Student: The target is an endonuclease domain-containing protein from Nostocales: MHQNFCWLFTQTDANSDFEREVLQEIYQRGYKLPDTAQELITEANCKPDFVYKEDAIAIFCDGSVHDSAEQKKQDQIERDNLRYNAGYQILTLRYDKNWREQLKVLGSL

The starting design is an 81-residue minibinder: NGLPGETEEERRERKRELRKRKRRYVSTKIRQIARIKARLAELARRGLSGSEEAEILRALLAFVQAQLADLLEYFARALAQ

The two are predicted to dock like this:
Amino acid sequence: MHQNFCWLFTQTDANSDFEREVLQEIYQRGYKLPDTAQELITEANCKPDFVYKEDAIAIFCDGSVHDSAEQKKQDQIERDNLRYNAGYQILTLRYDKNWREQLKVLGSL
Amino acid sequence: NGLPGETEEERRERKRELRKRKRRYVSTKIRQIARIKARLAELARRGLSGSEEAEILRALLAFVQAQLADLLEYFARALAQ
Repeated sequence: MHQNFCWLFTQTDANSDFEREVLQEIYQRGYKLPDTAQELITEANCKPDFVYKEDAIAIFCDGSVHDSAEQKKQDQIERDNLRYNAGYQILTLRYDKNWREQLKVLGSL
Repeated sequence: NGLPGETEEERRERKRELRKRKRRYVSTKIRQIARIKARLAELARRGLSGSEEAEILRALLAFVQAQLADLLEYFARALAQ
């Protein structure tokens, strides 16, 4: 049993099938697992779905609720704050795009 | 030049912080890019440019290079205000 995976899975948003699917895919590929899930980055006042702390990568798993113009505006503000005020690299995975191909960036972390 | 309601002192402090962040974040990306390129060159010397590891590293390189480009554009615009 992989203890880090099980712990991370319990930290994900239980109402987000997509977020959990992404974590399962990272695990199945044998990639390094994120350090945290749903943890507040106080410097940016933002909760990325997953964070790789050493690599400064924050992952957002955007389901259909992120399709509204109002949510997109809020997302842009928050992610720009992470990017430019906290120095994180942002990987945005969308449920309706080829997110499985995008995950390759994590394969050599 | 300057934000609405911003004093000259506030503008100087804001730009000083922006330059400090730019130096830190950009240098981190430059170092990361150099490490990825060195690893790719190693794989190429071994005839492994077509390997899965090389594919993954090229994807990461493109990701980091795009992030660096975004950082440079942002700081150029922010410092121009």

How does it sit on the target?

Tutor: Every structure and outcome here is predicted, and none is measured. The binder lays two helices against the target. From the first, Arg21 hydrogen-bonds to target Asn85, Tyr25 bonds to the Asn85 backbone and rests on Ala86 and Gly87, and Lys29 leans on Gln89. From the second, Ile56, Leu57 and Leu60 cover the target's tail, Gly107 to Leu109. Binder Phe63 meets target Ile57, Gln89, Ile90, Leu91 and Val105, while Gln67 touches target Gln89, and Leu71 and Tyr74 lie against target Tyr84.

Student: Each trial alters the parent, the best binder so far. Does Tyr25Asn hurt binding?

Tutor: Yes, it hurts predicted binding badly. The variant has no reliable placement on the target. Asparagine is probably too short to reach the target's Asn85 backbone, and it has no ring to spread over Ala86 and Gly87.

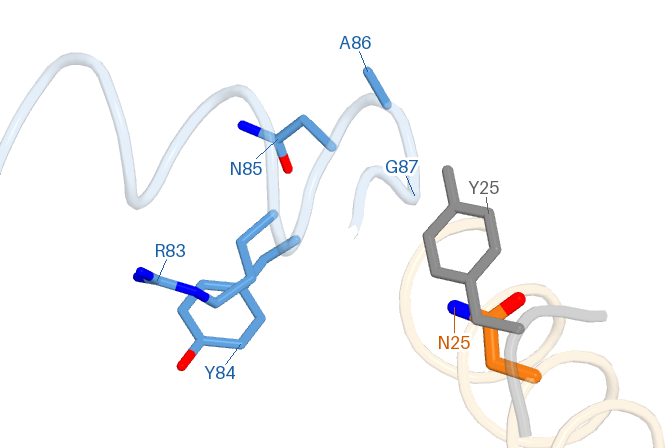
Tyr25Asn is overlaid on the parent's pose beside target Asn85, Ala86 and Gly87, with the old side chain gray, the new one orange and target residues blue. Throughout, dashed lines are the polar contacts of just the one model drawn; only those that persist from model to model count as bonds in the text.

Student: Does Ile56Trp + Phe63Lys reduce affinity for the target?

Tutor: Yes, predicted affinity falls sharply, and the docking becomes uncertain. Lysine would bring a charge into the largely hydrophobic patch that Phe63 covers, a plausible cause. But tryptophan also adds bulk beside target Gly107 and Ser108, and the effects cannot be separated.

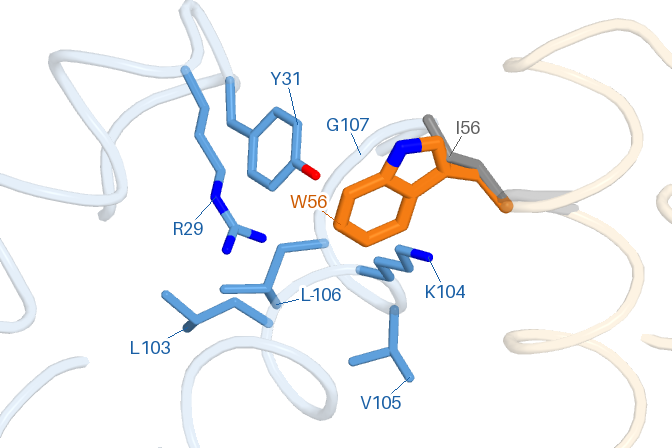
Ile56Trp is overlaid on the parent's pose near target Tyr31, Lys104 and Gly107.

Student: Tell me if Lys29Tyr compromises binding.

Tutor: It doesn't; it is predicted to strengthen it, and this variant becomes the parent. Tyrosine lies against target Gln89 as lysine does, and binder Gln32 gains a hydrogen bond to the backbone of target Asp55. The ring may offer the target's strand a broader, stiffer surface than a flexible lysine can.

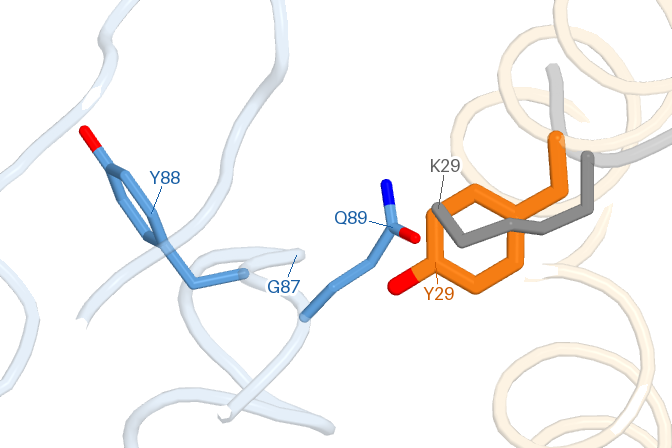
Lys29Tyr is shown with target Gly87, Tyr88 and Gln89.

Student: Rate Gln32Asn as a modification.

Tutor: Very harmful to modelled binding. Gln32 hydrogen-bonds to target Gln89 and to the backbone of target Asp55, whereas asparagine holds no lasting contact. Binder Arg39 also loses its bond to the backbone of target Ser108. The amide is the same but sits on a chain one carbon shorter, so reach is the likely problem.

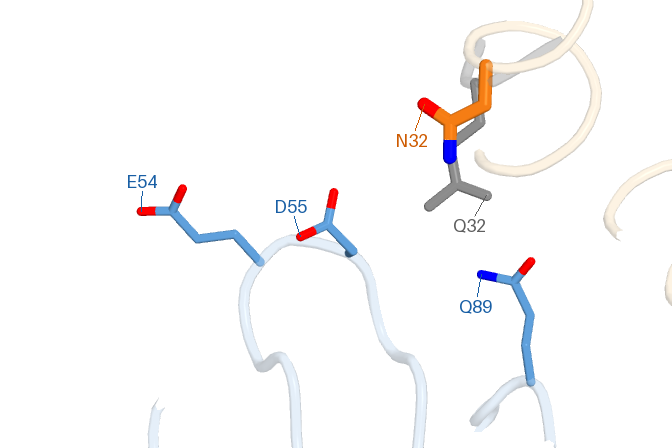
Gln32Asn is shown with target Glu54, Asp55 and Gln89.

Student: Is Phe63Asn deleterious to binding?

Tutor: Yes, severely so in the prediction, which yields no trustworthy arrangement of the pair. Phenylalanine spans from the target's strands, at Ile57 and Leu91, to Val105 on a helix. A small polar amide would presumably cover that greasy surface poorly.

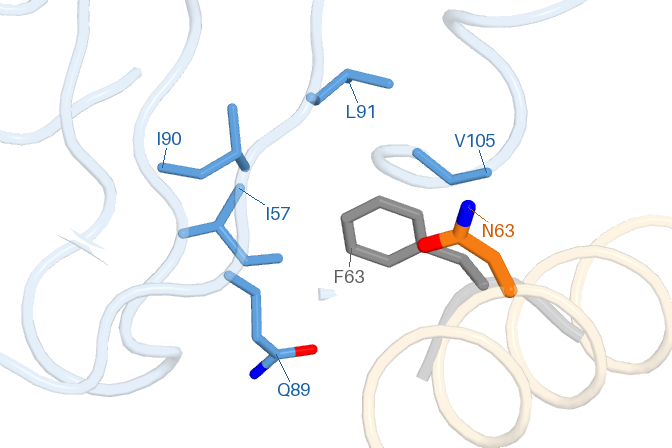
Phe63Asn is overlaid on the parent's pose among target Ile57, Leu91 and Val105.

Student: Does Tyr25Leu + Gln32Glu hurt binding?

Tutor: Yes, computed binding is far weaker. Leucine keeps only the contact with target Gly87, and has no hydroxyl to bond with. Glutamate still bonds to target Gln89 but not to the Asp55 backbone, perhaps because it lacks glutamine's hydrogen-bond donor. Binder Arg39, Leu57 and Leu60 also let go of the target's tail. Either substitution could be responsible.

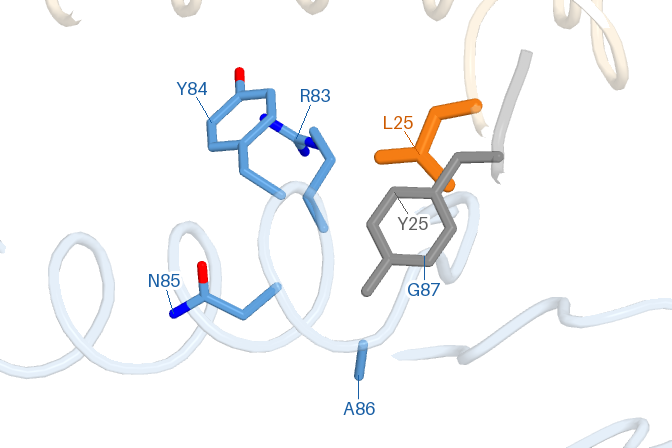
Tyr25Leu is shown with target Asn85, Ala86 and Gly87.

Student: Does Phe75Ile reduce affinity?

Tutor: Yes, predicted affinity drops a long way. Phe75, on the second helix, only grazes target Tyr84, and isoleucine makes no consistent contact. That small difference does not explain so large a loss.

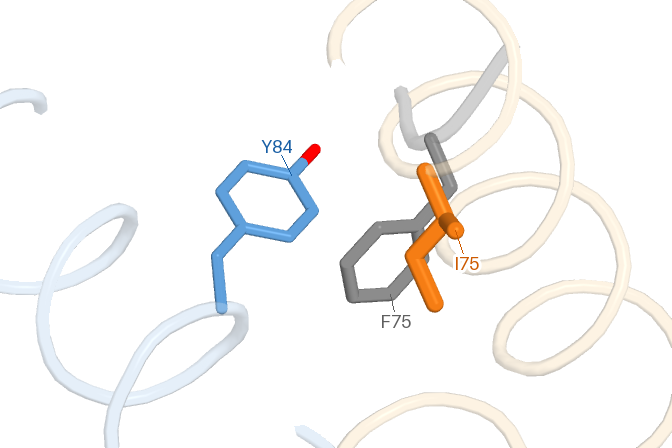
Phe75Ile is shown with target Tyr84.

Student: Tell me if Phe63Ile + Asp70Lys compromises binding.

Tutor: Yes, binding is expected to be heavily compromised, and the binder's position becomes unclear. Isoleucine is hydrophobic, but its short, branched shape may not span the patch under Phe63. Lysine reverses the charge of Asp70, which hydrogen-bonds to target Tyr84 in the parent. Neither can be blamed alone.

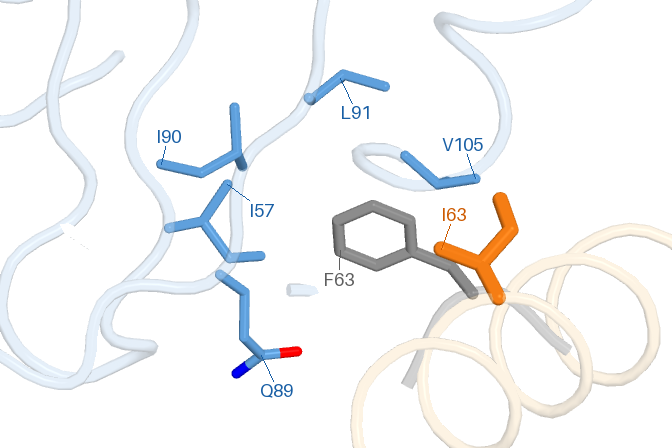
Phe63Ile is overlaid on the parent's pose among target Ile57, Leu91 and Val105.

Student: How would you rate Ile56Tyr?

Tutor: Neutral for predicted binding, most likely, so the parent stays. Tyrosine keeps isoleucine's contacts with target Gly107 and Ser108, reaches Lys104 and hydrogen-bonds to Tyr31. Binder Glu55 and Ala59 also settle against the target helix bearing Lys104. However, binder Gln32 and Arg39 lose their bonds to the target's backbone, and Tyr25 slips off target Ala86. The gains and losses appear to cancel.

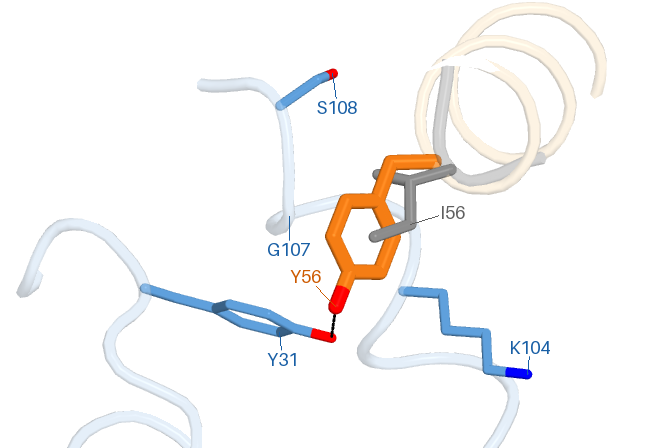
Ile56Tyr is shown with target Tyr31, Lys104, Gly107 and Ser108.

Student: Is Tyr29Asn + Val64Leu deleterious?

Tutor: Yes, strongly deleterious to computed binding. Asparagine only brushes target Gln89, where tyrosine lies against it, and binder Arg39 loses its bond to target Ser108. At binder position 64, valine and leucine both hardly meet Gln89. The lost ring is a natural suspect, though the larger leucine may contribute.

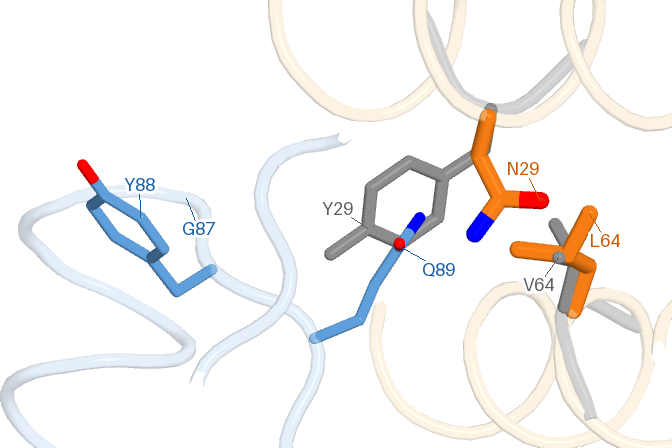
Tyr29Asn + Val64Leu is shown with target Gly87, Tyr88 and Gln89.

Student: Does Phe63Thr hurt binding?

Tutor: Yes, it greatly hurts predicted binding, leaving no dependable complex to inspect. Threonine is short, branched and partly polar. Like asparagine, it probably cannot fill the space between target Ile57, Leu91 and Val105.

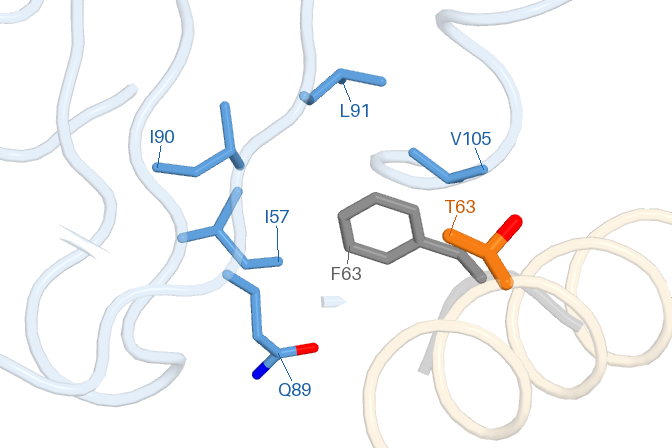
Phe63Thr is overlaid on the parent's pose among target Ile57, Leu91 and Val105.

Student: Does Gln67Leu + Leu71Glu reduce affinity?

Tutor: Yes, modelled affinity decreases steeply, and the binder finds no convincing seat. Leucine cannot reproduce Gln67's hydrogen bond to the backbone of target Ile90, and glutamate puts a charge where Leu71 rests on the ring of target Tyr84. Both are plausible costs, but their shares are unknown.

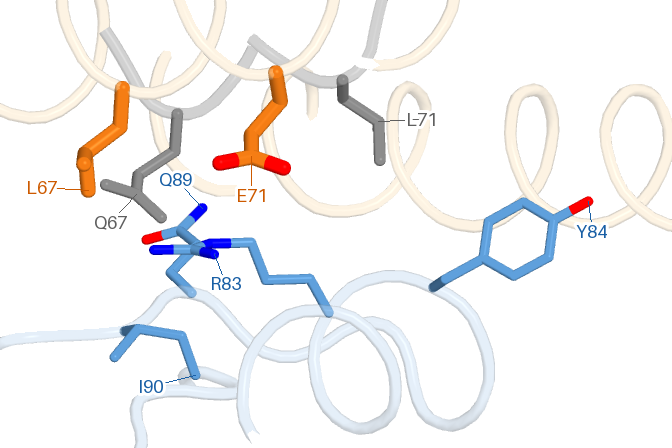
Gln67Leu + Leu71Glu is shown with target Arg83, Tyr84, Gln89 and Ile90.

Student: Tell me if Thr28Phe + Ile56Asn compromises binding.

Tutor: It doesn't; predicted binding strengthens, and both join Tyr29 in the new parent. Thr28 has no lasting contact, whereas phenylalanine reaches from the first helix to target Asp55 and Ala56. Binder Asn56 keeps touching target Gly107 but gives up Ser108. Nearby, binder Glu55 now meets target Lys104, and Ala59 meets Lys104 and Val105. The new aromatic contact, the closer fit of the second helix, or both could account for the gain.

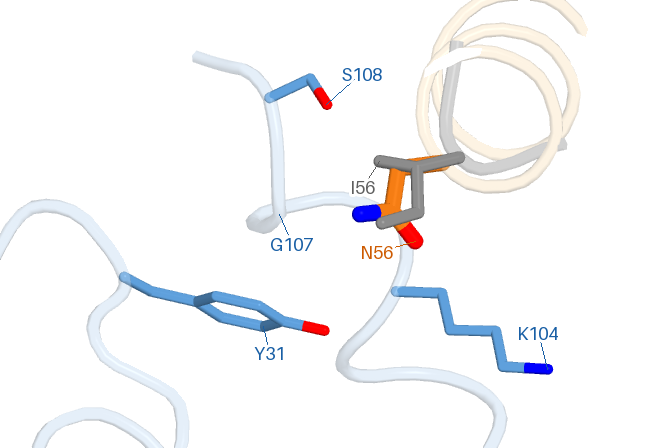
Ile56Asn is shown with target Tyr31, Lys104, Gly107 and Ser108.

Student: Rate Tyr25Val as a modification.

Tutor: Harmful, most likely, with plainly weaker predicted binding. Valine touches target Gly87 but loses Ala86 and the bond to the Asn85 backbone. Binder Gln32 also loses its bond to target Gln89. A small hydrophobic side chain seems to do only part of tyrosine's job.

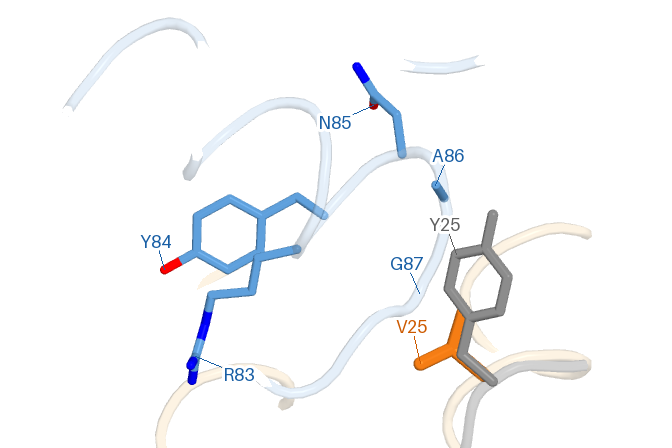
Tyr25Val is shown with target Asn85, Ala86 and Gly87.

Student: Is Phe63Met deleterious to binding?

Tutor: No, it is predicted to be about neutral, and the parent keeps Phe63. Methionine retains target Ile57 and Val105 but not Gln89, Ile90 or Leu91. Binder Tyr29 gains bonds to the target backbone at Gly87 and Gln89, while Gln32 loses its bond to target Gln89 and Gln67 its bond to Ile90. Apparently a long, flexible hydrophobic chain can stand in for the ring, with neighbours adjusting around it.

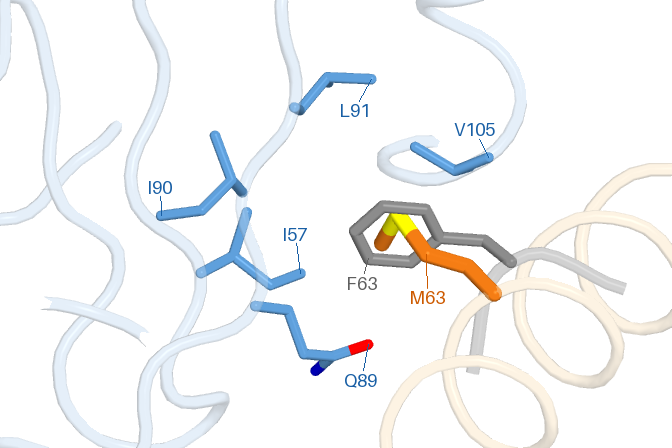
Phe63Met is shown with target Ile57, Gln89, Ile90, Leu91 and Val105.

Student: Does Tyr25Glu + Leu57Phe hurt binding?

Tutor: Yes, expected binding is much weaker. Glutamate gives up tyrosine's contacts and merely skims target Tyr84, while Phe57 touches target Ser108 as leucine does. Binder Arg21 and Asp70 lose their hydrogen bonds, and Phe28 leaves target Asp55. The result fits the other substitutions at position 25, although Leu57Phe is not cleared.

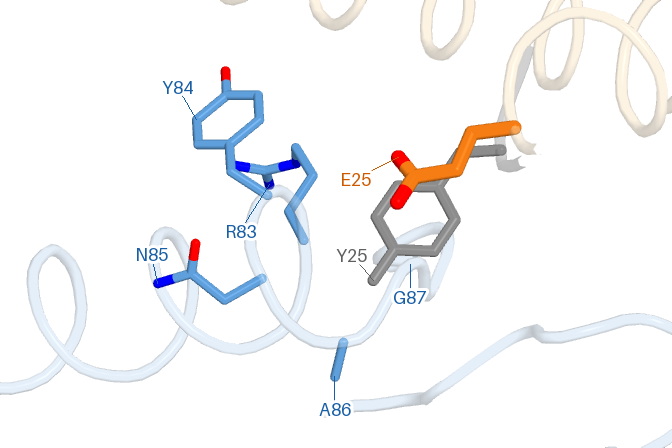
Tyr25Glu is shown with target Tyr84, Asn85, Ala86 and Gly87.

Student: Does Glu53Asn + Asp70Tyr reduce affinity?

Tutor: No, predicted affinity seems steady, and the pair is not carried forward. Asn53 hydrogen-bonds to target Ser108, which glutamate scarcely reaches. Tyr70 trades aspartate's bond to target Tyr84 for bonds to Gln76 and Asp80, and lies against Arg83 and Tyr84. Binder Tyr25 gains bonds to the target backbone at Tyr84 and Gly87 but leaves Ala86. The contacts do not explain why this richer network brings no gain.

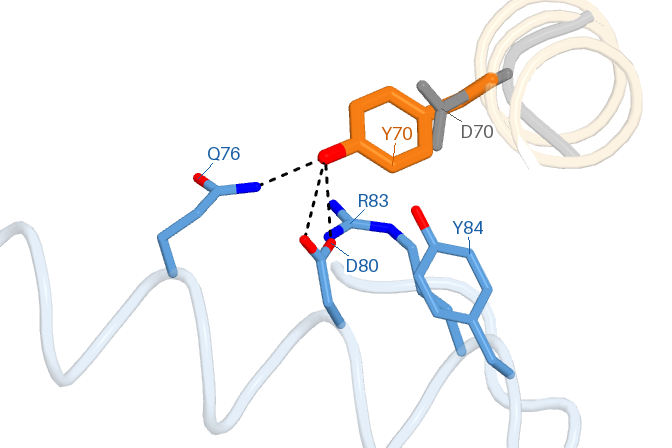
Asp70Tyr is shown with target Gln76, Asp80, Arg83 and Tyr84.

Student: Which design comes out best overall?

Tutor: The one carrying Thr28Phe + Lys29Tyr + Ile56Asn. It is predicted to bind far better than the starting design, and its interface is modelled with confidence. Its sequence is: NGLPGETEEERRERKRELRKRKRRYVSFYIRQIARIKARLAELARRGLSGSEEAENLRALLAFVQAQLADLLEYFARALAQ

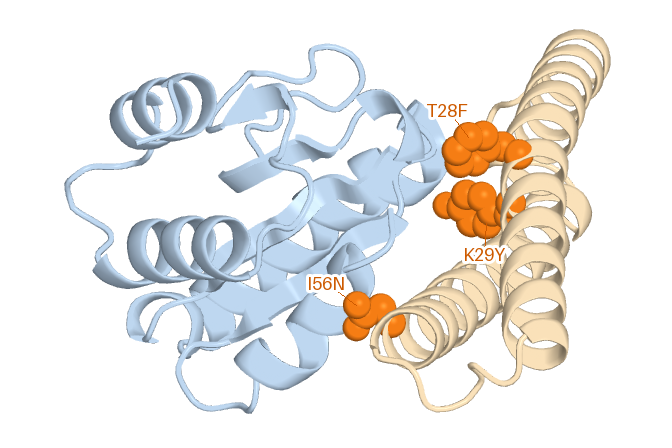
The final complex is shown with the target pale blue, the binder pale orange and the side chains that differ from the start as orange spheres.

Student: What does this target want from a binder?

Tutor: At the centre, the predictions favor a large hydrophobic side chain at binder position 63, phenylalanine or methionine, reaching target Ile57 and Val105. On the first helix, they favor Tyr25 to bond and pack around target Asn85 to Gly87, Tyr29 against target Gln89, and the full length of Gln32 to reach target Asp55 and Gln89. Binder Phe28 and Asn56 are favored as a pair.

On the second helix, they support keeping Gln67 beside the target's strand and Leu71 on target Tyr84, though these are only changed together, and keeping Phe75 despite its slight contact. Binder positions 53, 56 and 70 tolerate some variation, but added contacts there do not guarantee better predicted binding. The things to avoid are short or polar side chains at 63, replacing Tyr25 with a smaller nonaromatic residue, and shortening Gln32.